# Nanobody design against histone-like protein

The target is histone-like protein.

Target sequence: MARKLMQRNVTSTKVEFSEVIVQDGAPTIVPCEPVVLTGKLSEEKALSAIKRKNPDKNVVVTNVSHETALYTMPVDKFIELADKSTQA

Starting nanobody: EVQLVESGGGVVQPGGSLRLSCAASGFTILVYLMSWVRQAPGKGPEWVSSIIAAGGITYYADSVKGRFTISRDNSKNTLYLQMNSLRPEDTALYYCAREPPPDPPGRDKSSQGTLVTVSS

Predicted structure:
Amino acid sequence: MARKLMQRNVTSTKVEFSEVIVQDGAPTIVPCEPVVLTGKLSEEKALSAIKRKNPDKNVVVTNVSHETALYTMPVDKFIELADKSTQA
Amino acid sequence: EVQLVESGGGVVQPGGSLRLSCAASGFTILVYLMSWVRQAPGKGPEWVSSIIAAGGITYYADSVKGRFTISRDNSKNTLYLQMNSLRPEDTALYYCAREPPPDPPGRDKSSQGTLVTVSS
């Protein structure tokens, strides 16, 4: 049986960030592996998330960007769930 | 676009004080490493102070420790440098910087600095 599909755009947030270390009394930033987070996050929320993942490091944001990807699911699965919700 | 606008410079006698401001737009200073840099006439740039705004963690060059204080007001998106006990050697063009600079380079058209002159 051929399934119909529906598409939804899902936005994610790519956060580039760095650890701040001290060399010769001055701070230097060292890039960390970027992370991708679900949703469209502000710079402030991105920093909060990165700090939670890196509690032992002094981290700063170096770039925040957003990406949209298509997400698909079978339409008949969606219709099945909707029919249950509309019953009186 | 990223912009940084410095102000508060002027002419002051040795032992005097000045407070520099750096108003930022196009980004949130809270999440970045922010720095003050100075350049004396005929010399290269010299790092002065840095702050990790979110944690309030500060760093100072040995030449300014105990005399200068870096701070910020996140609600105004503004960086400050309080300079006390000024000396003739502190005479320079002072400017603020975001680490790393915005991409592409050179989009920061407002980073012209503010001149501090310490002389009798």

All structures and outcomes here are computed predictions, and none has been confirmed by experiment.

## Contacts with the target's helix and strands

The first mutant changes the binder by T28S and G55D. T28 hydrogen-bonds to target E43 through both backbone and side chain, while G55 has no steady contact. The pair comes out ahead in the prediction and becomes the baseline. S28 keeps only the backbone bond, and D55 forms a salt bridge with K51 on the target's helix, a plausible source of the gain.

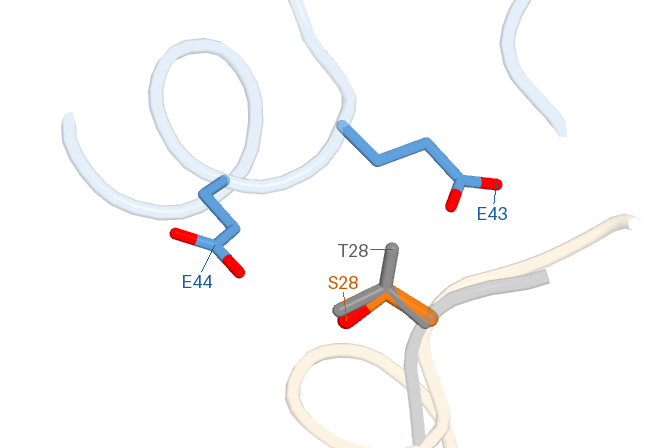
T28S beside target E43 and E44, with the old side chain gray, the new one orange and target residues blue. These views use one predicted model apiece and draw its polar contacts as dashes; the discussion ignores those that don't recur across predictions.

Next come V31K and P100W. V31 nestles among target E43, E44, L47 and V61, sharing a backbone hydrogen bond with V61; P100 rests on target I29 and T62. These substitutions are predicted to diminish binding and are dropped. The pose shifts: K31 trades valine's contacts for a salt bridge to E43, and W100 only grazes I29. The larger side chains may not fit the original arrangement.

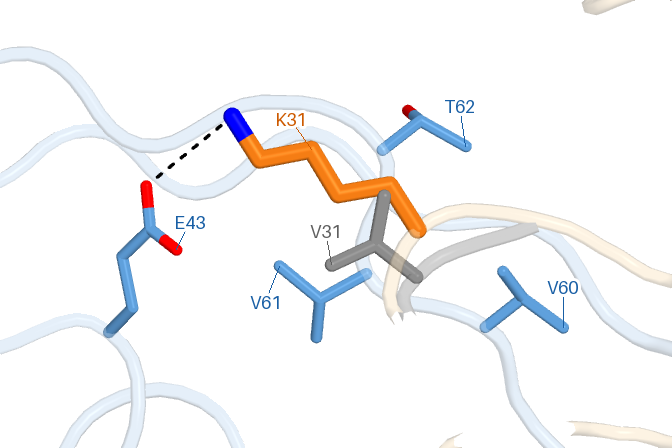
V31K near target E43, V60, V61 and T62, with the old binder laid onto the new pose.

P100T replaces the same proline, alongside D103E at a binder position with no steady contact. This mutant is predicted to boost binding and becomes the baseline. T100 only brushes target I29 and T62, and E103 stays free, but binder P101 now settles against target I29, P31 and T62. The loop may seat better overall.

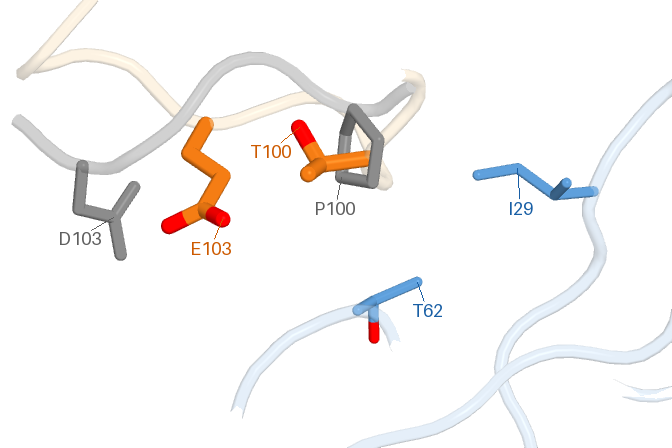
P100T and D103E with target I29 and T62.

F27R alters a binder residue that skims target E43, and D55T replaces the partner of target K51. The mutant comes out behind in the prediction and is discarded. R27 gains a salt bridge to E43 and a hydrogen bond to target N63, but the K51 bridge and binder S28's backbone bond disappear. Those losses may outweigh the gains.

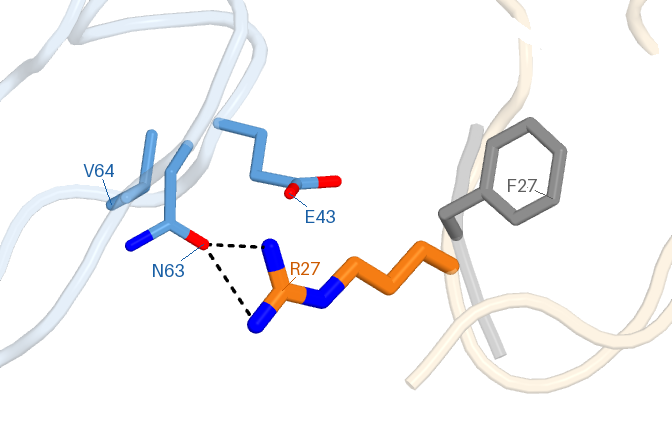
F27R with target E43, N63 and V64.

Y32T and L33I change adjacent binder residues. Y32 hydrogen-bonds to target E43 and lies against E43, V61 and T62; L33 contacts target P27 and V60. Predicted binding is sharply diminished, so the baseline stays. I33 keeps leucine's contacts and adds target V20, whereas T32 scarcely reaches V60 and V61. Threonine probably cannot fill the space left by the ring.

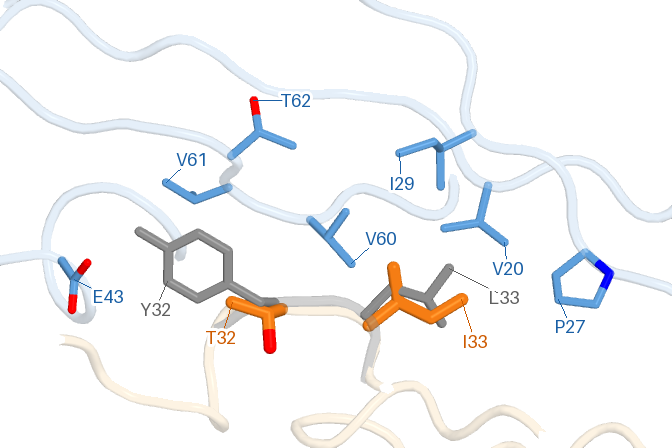
Y32T and L33I among target V20, P27, I29, E43, V60, V61 and T62.

In F27N with P101Y, the binder's old phenylalanine skims target E43 and its proline sits against target I29, P31 and T62. The prediction puts this mutant behind, and it is dropped. N27 hydrogen-bonds to E43, but Y101 makes only glancing contact and binder L33 leaves target P27. Tyrosine may be too bulky for this part of the loop.

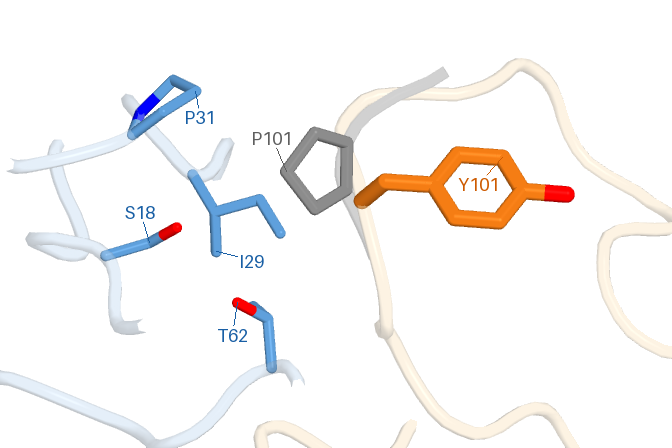
P101Y with target S18, I29, P31 and T62.

## The hydrophobic strand surface and the site around target V61

L33M and Y59T both face the target's nonpolar strands, where binder L33 meets P27 and V60, and binder Y59 covers V22 and P27. The mutant falls far behind in the prediction and is not kept. M33 reaches target V20, P27 and I29 but leaves V60, as does binder I52, and T59 hardly meets tyrosine's partners. Poorer coverage of this surface is a likely cause.

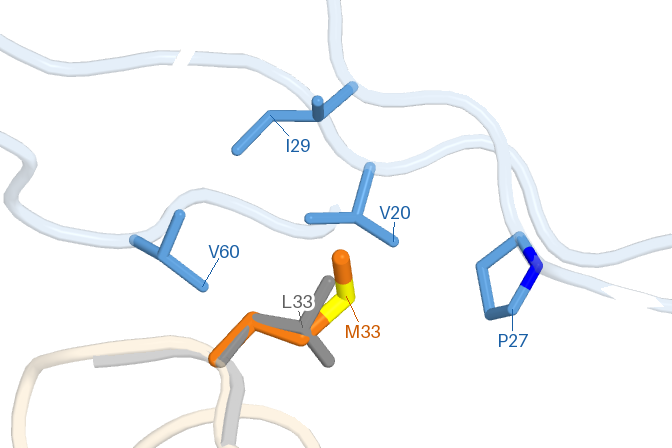
L33M with target V20, P27, I29 and V60.

L30Y is paired with V31K. L30 leans on target E44, and V31 sits between the target's helix and V61. Together they are predicted to diminish binding greatly, and the baseline holds. Both new side chains make only faint contact, the backbone bond to V61 is gone, and binder S28 and Y32 lose their bonds to target E43. Lysine again seems too long for the site.

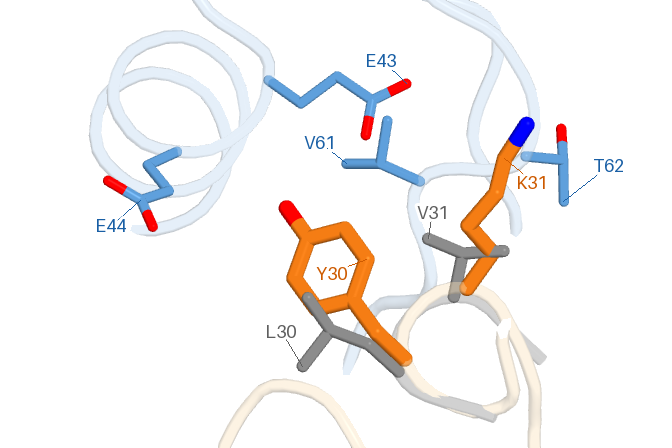
V31K and L30Y near target E43, E44, V61 and T62, with the old binder laid onto the new pose.

V31A shortens that valine, while P101T replaces the proline lying on target I29, P31 and T62. This combination comes out ahead in the prediction and is the new baseline. A31 gives up target E44 and L47 but retains E43, V61 and the backbone bond. T101 only grazes I29, and binder Y59 gains target V20. The contacts do not clearly explain the gain, though alanine may let the backbones pair more easily.

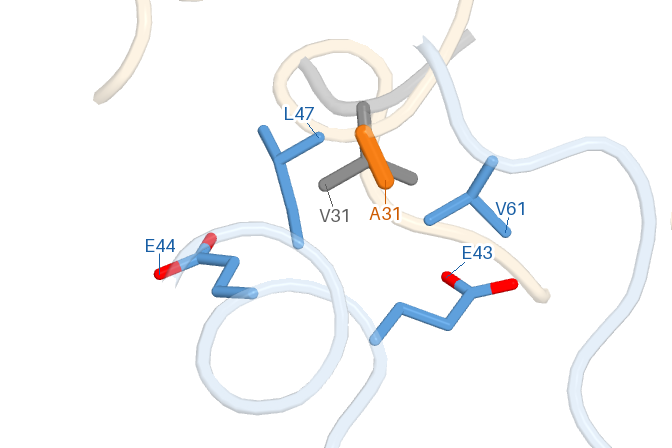
V31A with target E43, E44, L47 and V61.

Y32F removes the binder hydroxyl that bonds to target E43, and I57V trims a residue that brushes target N58. Predicted binding is about level, so the baseline is retained. F32 preserves the ring's contacts with target E43, V61 and T62, while V57 has no steady partner. The ring appears to matter more than its hydrogen bond.

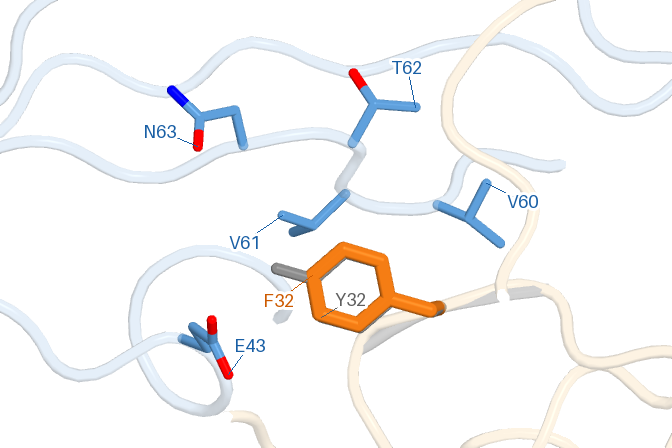
Y32F with target E43, V60, V61, T62 and N63.

## Around target K51, P27 and E43

D55L replaces the acid paired with target K51, and T100Y replaces a residue in light contact with target I29 and T62. The mutant comes out behind in the prediction and is set aside. L55 rests on target N58 with no salt bridge, and Y100 finds no steady contact. Losing the charge pair plausibly contributes, as with D55T.

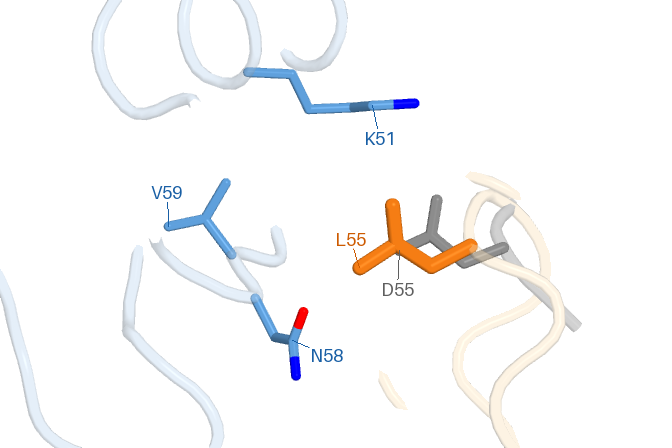
D55L with target K51, N58 and V59.

D55E lengthens that acid, and I57T changes the binder residue that brushes target N58. The prediction is essentially unchanged, and neither is adopted. E55 still bridges to target K51, while T57 has no steady contact. Negative charge at binder position 55 seems more important than side-chain length.

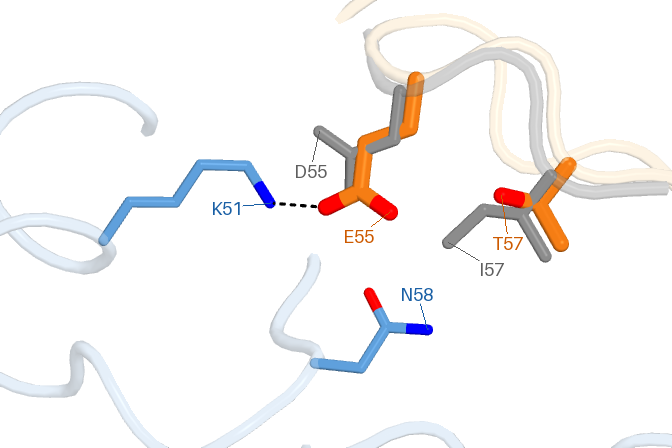
D55E and I57T with target K51 and N58.

Y32F returns, now with S50I. Y32 bonds to target E43, and S50 lies just within reach of target P27. This mutant lands far behind in the prediction and is dropped. F32 keeps its ring contacts and I50 presses on P27, but binder W47 loses target A26 and binder Y59 loses target V20. Since Y32F is tolerated alongside I57V, crowding by isoleucine is the likelier cause.

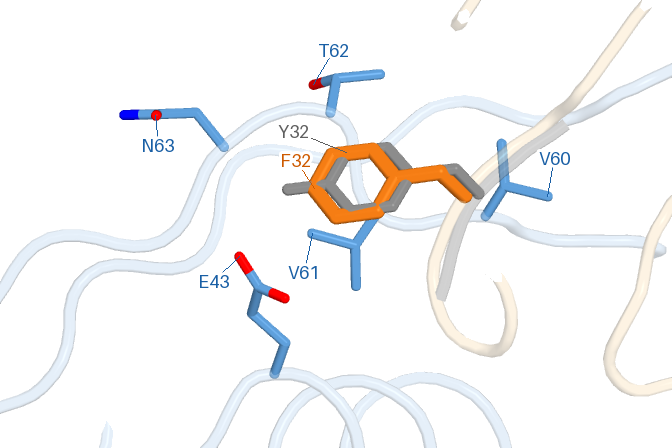
Y32F beside target E43 and V60 through N63.

Y32K replaces the ring lying on target E43, V61 and T62, and A54T enlarges a residue that skims target L47 and K51. The pair is predicted to diminish binding and is not carried forward. K32 forms a salt bridge with E43 and bonds to the V61 backbone, and T54 meets L47, but binder S28 loses its hydrogen bonds. The new contacts apparently cannot make up for those bonds and the ring.

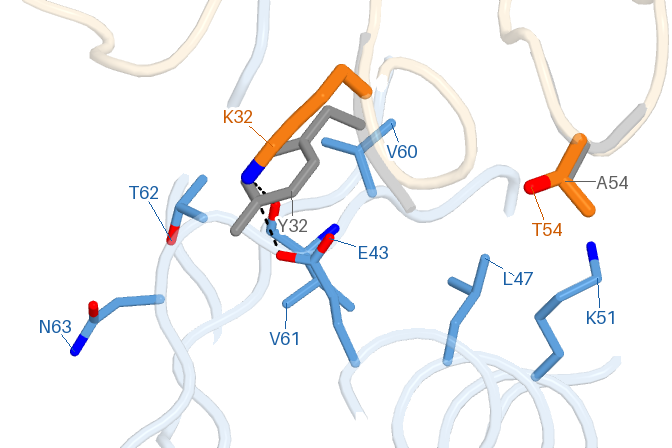
Y32K and A54T with target E43, L47, K51 and V60 through N63.

## The acidic patch at target E43 and E44

S28D comes with Y59L. In the baseline, S28 hydrogen-bonds to target E43 and E44, and Y59 spans target V20, V22 and P27. The prediction places the mutant behind, so it is dropped. D28 keeps the backbone bond to E43 but puts a negative charge beside E44, and L59 misses V20. Repulsion and reduced coverage could both contribute.

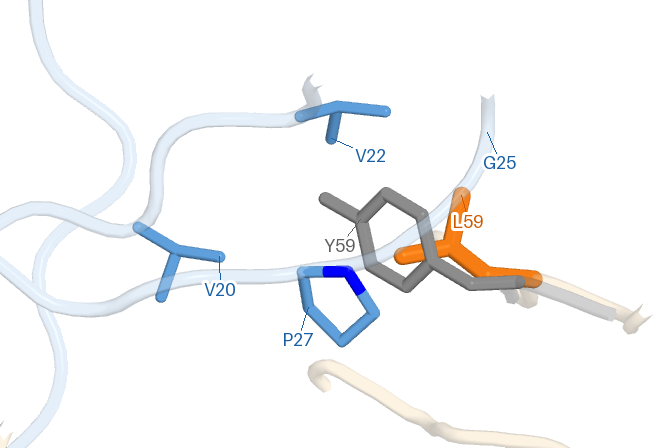
Y59L with target V20, V22, G25 and P27.

A31L enlarges the alanine set against target E43 and V61, while P105Y changes a binder residue without steady contact. Binding is predicted to diminish steeply, and the baseline stands. L31 keeps the backbone bond and reaches target L47, but binder S28 and Y32 lose their hydrogen bonds to the helix. Y105 finds no steady partner, so leucine wedging its neighbors away is the more plausible explanation.

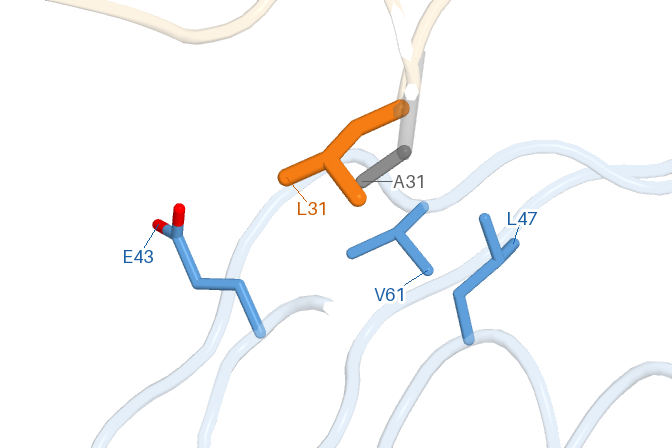
A31L with target E43, L47 and V61.

L30R replaces the leucine leaning on target E44, and P105W replaces the same noncontacting proline. The mutant comes out about even in the prediction, leaving the baseline in place. R30 stays against E44 and adds a salt bridge, while W105 makes no steady contact. The charge pair may only repay the cost of shedding water.

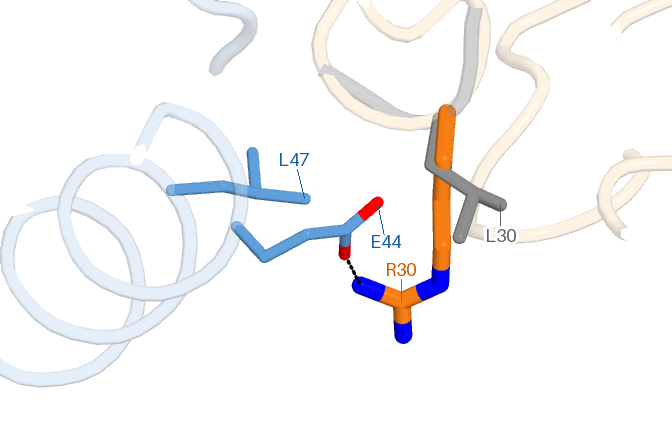
L30R with target E44 and L47.

## The interface as a whole

The best design carries T28S, V31A, G55D, P100T, P101T and D103E. It comes out far ahead of the starting nanobody in the prediction, with a confidently modelled interface.

Final nanobody: EVQLVESGGGVVQPGGSLRLSCAASGFSILAYLMSWVRQAPGKGPEWVSSIIAADGITYYADSVKGRFTISRDNSKNTLYLQMNSLRPEDTALYYCARETTPEPPGRDKSSQGTLVTVSS

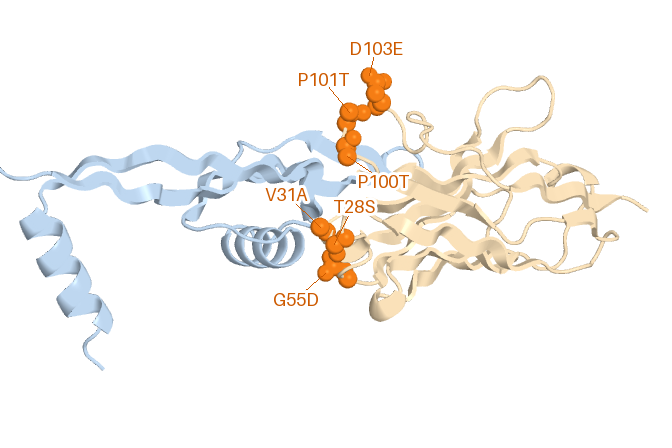
The final complex, with the target pale blue, the binder pale orange and side chains that differ from the start as orange spheres.

Because substitutions come in pairs, preferences at single positions are inferences. The predictions favor a small residue at binder position 31, its backbone paired with target V61, and an aromatic ring at 32 over target E43, V61 and T62. They also favor serine at binder position 28, bonded to target E43 and E44, and an acid at 55 facing target K51. Binder L33, W47, I52 and Y59 supply the nonpolar surface that covers target V20, V22, A26, P27 and V60.

The predictions disfavor long side chains at binder position 31, loss of the rings at 32 or 59, an acid at 28, and large nonpolar or aromatic residues at 50, 100 or 101. An extra salt bridge to the target's acidic patch brings no predicted gain in these mutants, and those that gain one while losing existing hydrogen bonds come out behind.